Designing an antibody Fv against ferredoxin MJ0146

The target is MJ0146, an uncharacterized ferredoxin from Methanocaldococcus jannaschii.

Target sequence: MKIEINENFCKGCDICIVVCPRGVFEKSKKLNKKGIYPPIPVNPEKCTKCNLCILQCPDQAISIELSQE

Starting Fv: VH: QVQLVQSGAEVKKPGESVKVSCKASGYNILSYLMHWVRQAPGQGLEWMGWIYAKISRTQYNEKFKGRVTITADKSTSTAYMELSSLRSEDTAVYYCARFQREEYYWGQGTTVTVSS VL: DIQMTQSPSSLSASVGDRVTITCKASQNVYDNLAWYQQKPGKAPKLLISSASSLQSGVPSRFSGSGSGTDFTLTISSLQPEDFATYFCQQSSFLPPTFGQGTKVEIK

This is the structural model for those sequences.
Amino acid sequence: MKIEINENFCKGCDICIVVCPRGVFEKSKKLNKKGIYPPIPVNPEKCTKCNLCILQCPDQAISIELSQE
Amino acid sequence: QVQLVQSGAEVKKPGESVKVSCKASGYNILSYLMHWVRQAPGQGLEWMGWIYAKISRTQYNEKFKGRVTITADKSTSTAYMELSSLRSEDTAVYYCARFQREEYYWGQGTTVTVSS
Amino acid sequence: DIQMTQSPSSLSASVGDRVTITCKASQNVYDNLAWYQQKPGKAPKLLISSASSLQSGVPSRFSGSGSGTDFTLTISSLQPEDFATYFCQQSSFLPPTFGQGTKVEIK
Repeated sequence: MKIEINENFCKGCDICIVVCPRGVFEKSKKLNKKGIYPPIPVNPEKCTKCNLCILQCPDQAISIELSQE
Repeated sequence: QVQLVQSGAEVKKPGESVKVSCKASGYNILSYLMHWVRQAPGQGLEWMGWIYAKISRTQYNEKFKGRVTITADKSTSTAYMELSSLRSEDTAVYYCARFQREEYYWGQGTTVTVSS
Repeated sequence: DIQMTQSPSSLSASVGDRVTITCKASQNVYDNLAWYQQKPGKAPKLLISSASSLQSGVPSRFSGSGSGTDFTLTISSLQPEDFATYFCQQSSFLPPTFGQGTKVEIK
């Protein structure tokens, strides 16, 4: 399972962090090239695949891929 | 120190609306979900909805079918829940609450009584 | 939505008794389960989070156990101030959902 944040789209609203009931995401401690602290999937193993973070993301920046390899 | 302080009790008639306020202090209301939960007399707790004030995003319990509106005022750190078209079964204590990362805070509750 | 079912709905016990209340989730809620105490006219008071983590200021006679779908709150030696309604809450899924409550009465 692969959880990706497209930093080209993400504007750093943090809704994915606050809505995830399993604590999959945390806010990065480092600014990216756009000057935001993007979300990082620090606990991807806790993901239940509920898709709430994807559904709520206003920037459509989150994808979850099940084993395409 | 996190505190959630709600507005006072309300007595309403069927068909009216009520708007309950919840003033948050000790944290930034833009960084957390605010939930609204009610409890009818002698009954359990019923979730009504949440707001993420940073982007004004809400979700509601479909049971209320658009009768509930949750808003926030960033400048006063206050969330609001408005319930319209009141019925006698809406008589309950209404709570605002923050449930995140092992941190669970409740407002003191606001009693809304709906009687003819 | 995740259904939370408590047992029993009410009980009567004497001071000093060991009291056990159970909470069953309709699906796996992992360890994101909280226990509250609520007295008439008051907001719920958090006793235990994460199924077993005792909150600061809560007496050690309270304990929680379980994970997944089956959870237990235990009061090892019931005291007069413990008669109240107790309920569970899952926070593994939105919306958060609550058990119907267990009223503990002292004989």

The site combines helical residues (I15, I17, V18, V19, L52, L55, Q56) with loops around G12–D14, C20–G23, T48, C50 and P58, plus K27 on a strand. Antibody residues are marked VH or VL, and unmarked residues are the target's. Numbering is sequential along each chain. All structures, and all gains, losses and neutral effects, are computed rather than measured. Each design modifies the current lead, initially the starting Fv.

Design 1 carries VH Y52R and VL F93L. Its affinity is estimated to be far lower than that of the current lead. The tyrosine in CDR-H2 lies against C13, D14, I15 and V18 and hydrogen-bonds to the C13 backbone. Arginine keeps that bond and the V18 contact and pairs with D14, but covers less surface, which may outweigh the salt bridge. VL 93 stays peripheral.

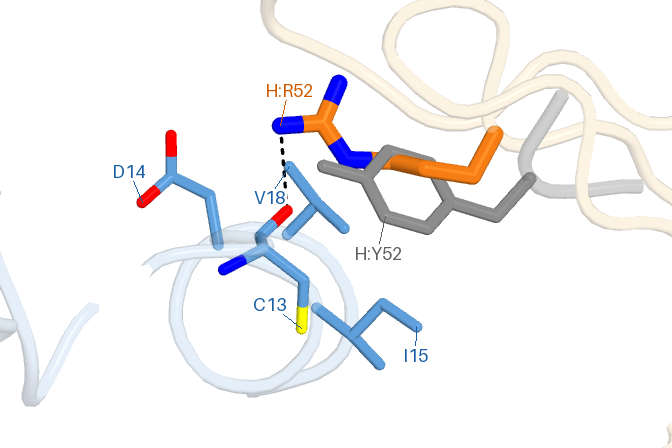
VH Y52R beside C13, D14, I15 and V18, with the old side chain gray, the new one orange and target residues blue. The close-ups each come from a single predicted structure, whose polar contacts are dashed; the discussion ignores those that don't recur across predictions.

Design 2 combines VH K54I, R57T and R101K with VL S92R. These are expected to weaken the complex greatly. No reliable binding arrangement emerges, so the new contacts are unknown. The mutations remove the VH K54 salt bridge to D14 and the long VH R57 side chain that reaches I15 and Q56, both plausible causes.

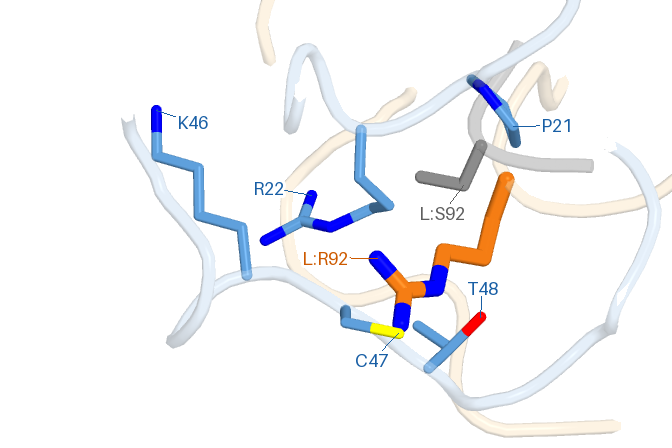
VL S92R near P21, R22 and T48, with the variant laid onto the earlier design's pose.

Design 3 introduces VL S92L and P96H, both in CDR-L3. The predicted effect is to reduce binding. Leucine rests against P21, which serine only grazes, while neither residue at VL 96 holds a contact. VL L94 loses V19, but the contacts do not clearly explain the decline.

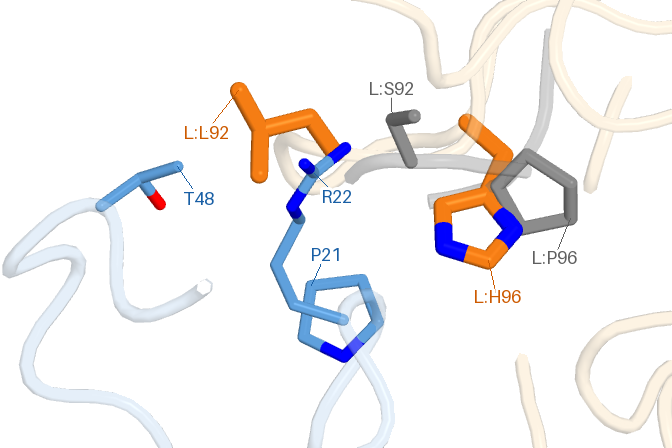
VL S92L and P96H with P21, R22 and T48.

Design 4, with VH S31T and VL Y30S, has a much lower estimated affinity than the current lead. VH 31 skims V18 either way. In CDR-L1, serine trades the ring's contact with T48 for a hydrogen bond to R22, while VL N32 loses its own bond to R22 and VH L33 loses V19. A small polar group seems a poor substitute for the ring.

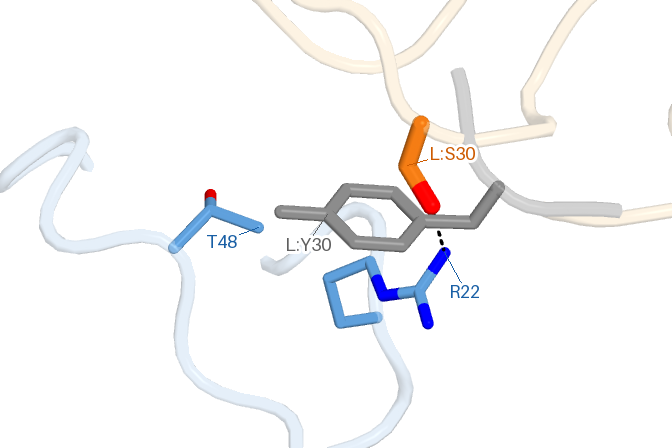
VL Y30S with R22 and T48.

Design 5 brings together VH S31T, Y32S and W50F with VL Y30F. The set is expected to weaken the complex. Phenylalanine at VL 30 preserves the T48 contact, but at VH 50 it hardly reaches Q56, which the larger tryptophan lies against. VH 31 and 32 remain marginal. The VH Q100 contact with V18 and the VL N32 bond to R22 also go, so the cost may be spread out.

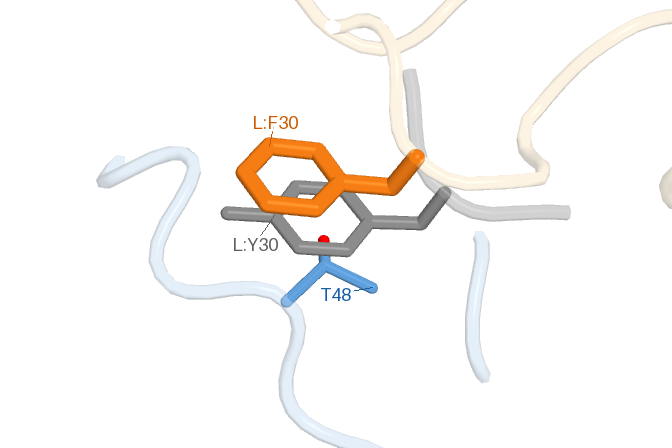
VL Y30F beside T48, with the old binder laid onto the new pose.

Design 6 pairs VH W50D with K54R. Binding is predicted to fall. Arginine retains the D14 salt bridge and adds hydrogen bonds to the G12 and C13 backbone. The short, charged aspartate has no lasting contact, however, and VH R57 loses its bond to the Q56 backbone. Removing the tryptophan plausibly costs more than the new bonds return.

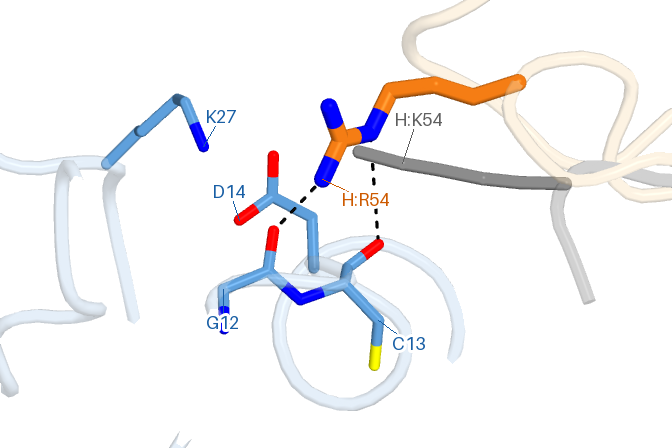
VH K54R with G12, C13, D14 and K27.

Design 7 carries VH S31V, Y32Q and R57K with VL D31K. Its estimated affinity is below that of the current lead. Lysine at VH 57 reproduces arginine's contacts with I15 and Q56, and VH 31 and 32 still only brush V18. VL D31K puts a positive charge where an acid sat near R22. Repulsion is possible, but the contacts change too little to settle it.

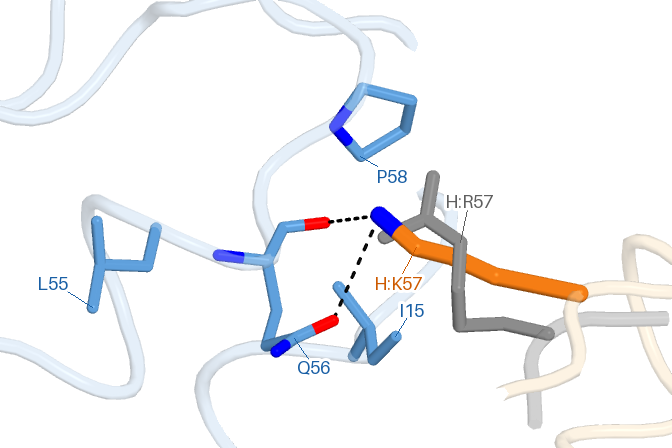
VH R57K with I15, L55, Q56 and P58.

Design 8 combines VH L30T and Q100G with VL N32V and S92L. These are expected to strengthen the complex, and all are carried into the current lead. Valine swaps a hydrogen bond to R22 for nonpolar contact with P21 and R22, and leucine now settles against T48 and C50. Glycine gives up V18, VH 30 stays clear of the target, and VH R57 shifts its backbone bond from Q56 to L55. Better hydrophobic coverage by VL is a reasonable explanation, though S92L also appears in design 3 and no mutation is isolated.

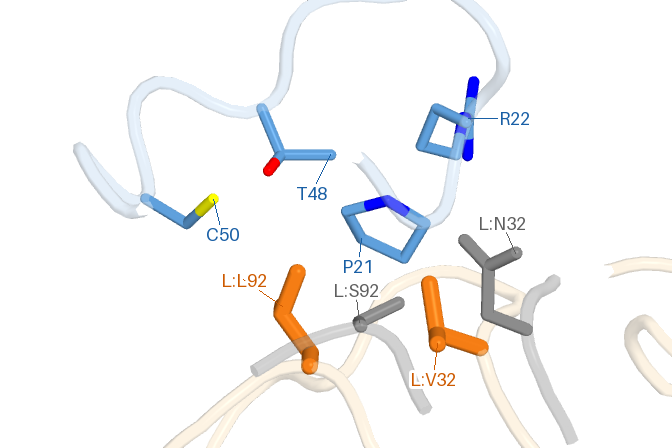
VL S92L and N32V with P21, R22, T48 and C50, the old binder laid onto the new pose.

Design 9 introduces VH L33I and VL Y30H. The predicted effect is a large loss of binding. In CDR-H1, leucine spans V18 and V19, whereas isoleucine, branched nearer the backbone, reaches only V18. Histidine keeps T48, but VL V32 slips off R22. Fit against the target's valines may depend on shape as much as hydrophobicity.

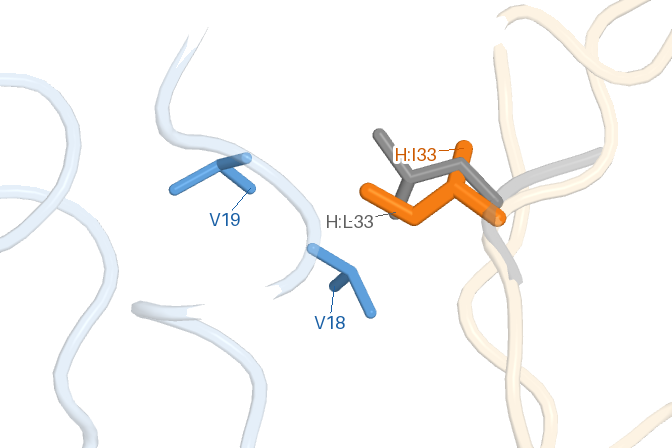
VH L33I with V18 and V19.

Design 10, with VH A53P and VL P96H, has a higher estimated affinity than the current lead and replaces it. Neither position holds a target contact before or after, so the contacts offer no explanation. Proline might stiffen CDR-H2. P96H also features in design 3, which suggests that its effect depends on context or that the gain lies with the proline.

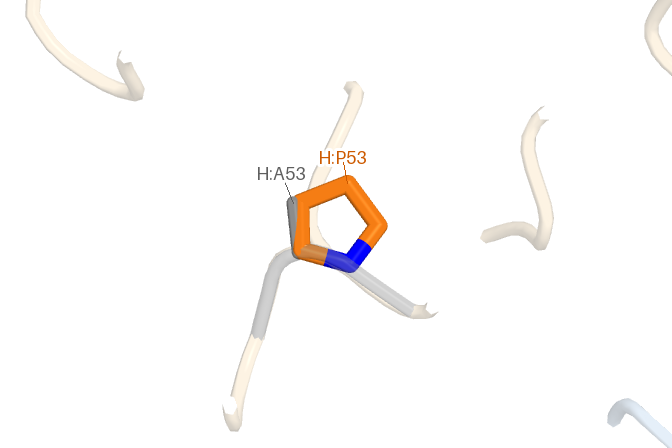
VH A53P, with no target residue close enough to be drawn.

Design 11 pairs VH K54Q with R101N. The pair is expected to weaken the complex. Glutamine keeps C13 but cannot form the salt bridge to D14, and easing the like-charge approach to K27 apparently does not compensate. In the current lead, VH R101 of CDR-H3 stretches along P21, R22 and G23, while the shorter asparagine only grazes C20 and G23. Either loss could matter.

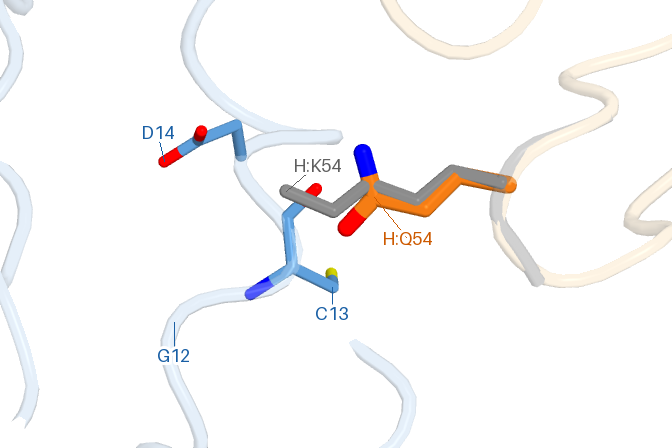
VH K54Q with G12, C13 and D14.

Design 12 carries VH G100H and VL V32N, L92S and F93Y. Binding is predicted to decrease. Asparagine hydrogen-bonds to R22 and the P21 backbone, tyrosine meets C50, and histidine brushes V18. Serine abandons T48 and C50, and VH R101 leaves P21 and G23 for a salt bridge with E26. As inferred for design 8, nonpolar coverage here seems worth more than added polar bonds.

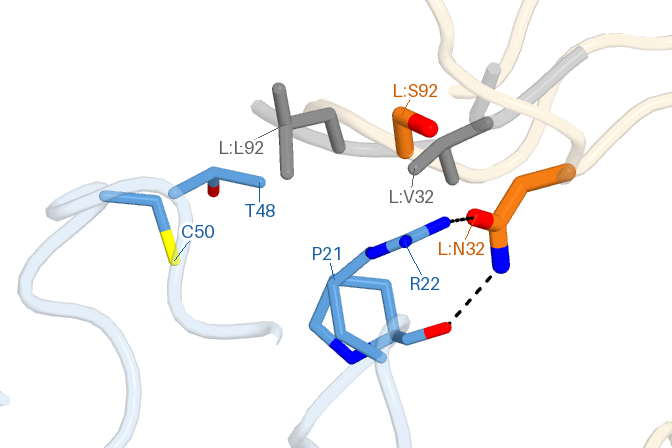
VL V32N and L92S with P21, R22, T48 and C50.

Design 13 combines VH Y104H with VL V29I, L92N and F93Y. Its estimated affinity is close to that of the current lead, which is retained. Asparagine stays against T48 and hydrogen-bonds to it, while tyrosine takes over C50. The other mutations lie off the interface. Covering T48 and C50 may matter more than which side chain does it.

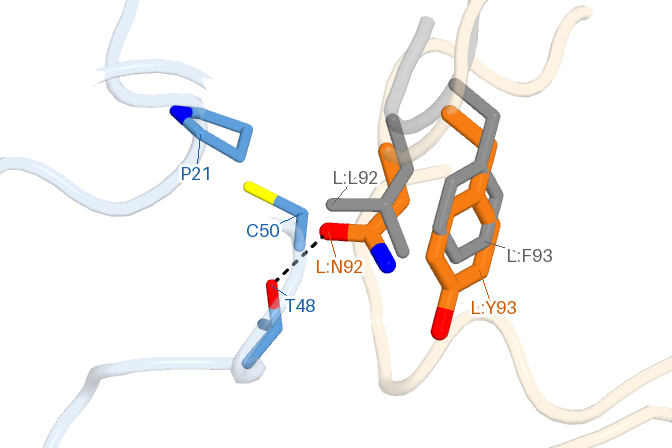
VL L92N and F93Y with P21, T48 and C50.

Design 14 introduces VH Y32F and VL S91K. These are expected to leave the complex about as stable, and are not kept. VH 32 loses a faint contact with V18, VL 91 skims P21 as before, and VH R101 loses P21. Both mutated positions appear peripheral.

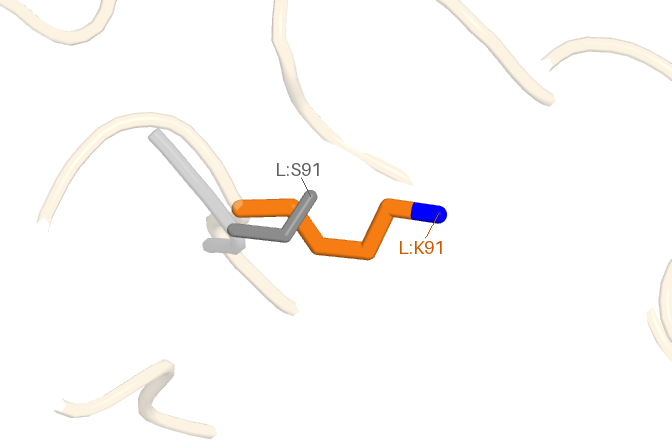
VL S91K, with no target residue close enough to be drawn.

Design 15 brings in VH S31L, K54F and R57F with VL V32F. Predicted binding drops sharply, and the Fv cannot be placed reliably on the target. Phenylalanine can supply neither the VH K54 salt bridge to D14 nor the VH R57 hydrogen bonds to L55 and Q56. Design 2 also replaces both residues, which hints that they help orient the Fv.

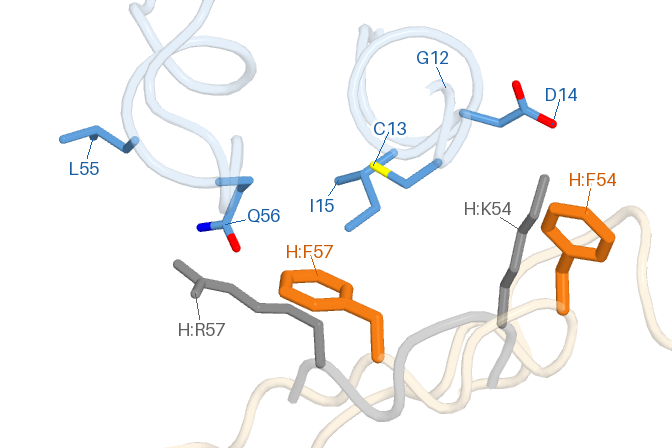
VH R57F and K54F with C13, D14, I15, L55 and Q56.

Design 16, with VH Y32D and VL D31E, has an estimated affinity similar to that of the current lead and is not adopted. VL D31 forms a salt bridge with R22 in the lead, and the longer glutamate preserves it while also leaning on R22. VH 32 stays marginal, and VH R101 loses P21 and G23. Either acid seems to serve at VL 31.

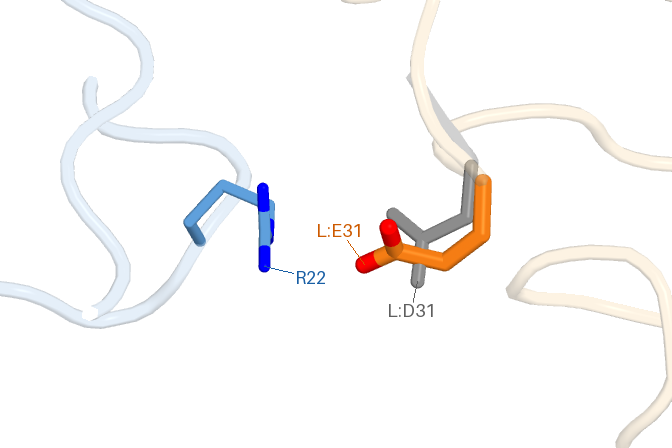
VL D31E with R22.

Design 17 combines VH W50I and R101I with VL Y30W and D31G. These are expected to weaken the complex severely, and no dependable pose results. They remove the tryptophan that covers I15, V19 and Q56 in the lead, the arginine along P21–G23 and the salt bridge to R22, and enlarge the ring at T48. The causes cannot be separated.

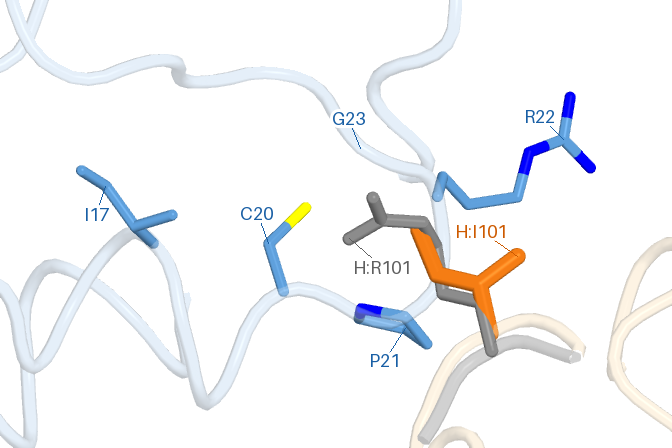
VH R101I near I17 and C20–G23, with the variant laid onto the earlier design's pose.

The best design overall is design 10, which carries VH L30T, A53P and Q100G and VL N32V, S92L and P96H. It is predicted to bind better than the starting Fv, with a confidently modelled interface.

Final Fv: VH: QVQLVQSGAEVKKPGESVKVSCKASGYNITSYLMHWVRQAPGQGLEWMGWIYPKISRTQYNEKFKGRVTITADKSTSTAYMELSSLRSEDTAVYYCARFGREEYYWGQGTTVTVSS VL: DIQMTQSPSSLSASVGDRVTITCKASQNVYDVLAWYQQKPGKAPKLLISSASSLQSGVPSRFSGSGSGTDFTLTISSLQPEDFATYFCQQSLFLPHTFGQGTKVEIK

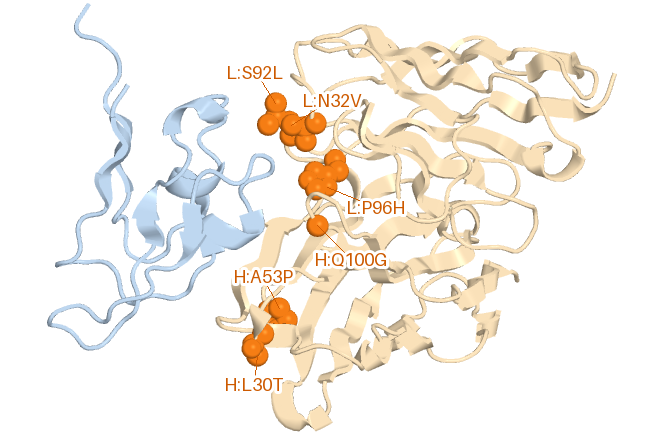
The final complex, with the target pale blue, the Fv pale orange and side chains that differ from the start as orange spheres.

Because mutations always come in groups, preferences at single positions are inferences. On VH, the predictions favor leucine at 33 against V18 and V19, tryptophan at 50 over I15, V19 and Q56, and tyrosine at 52 along C13–I15, with VH I55 against C13 and P58. They favor long, basic side chains at VH 54 to pair with D14, at VH 57 to hydrogen-bond with L55 and Q56, and at VH 101 to lie along P21–G23.

On VL, they favor tyrosine at 30 against T48, an acid at 31 facing R22, a compact hydrophobe at 32 on P21 and R22, and coverage of T48 and C50 from 92 or 93. VH 32 and VL 91 look tolerant. The changes to avoid are shrinking the interface aromatics, removing the CDR-H2 charges, placing a positive charge at VL 31 and trading broad contact for an isolated polar bond.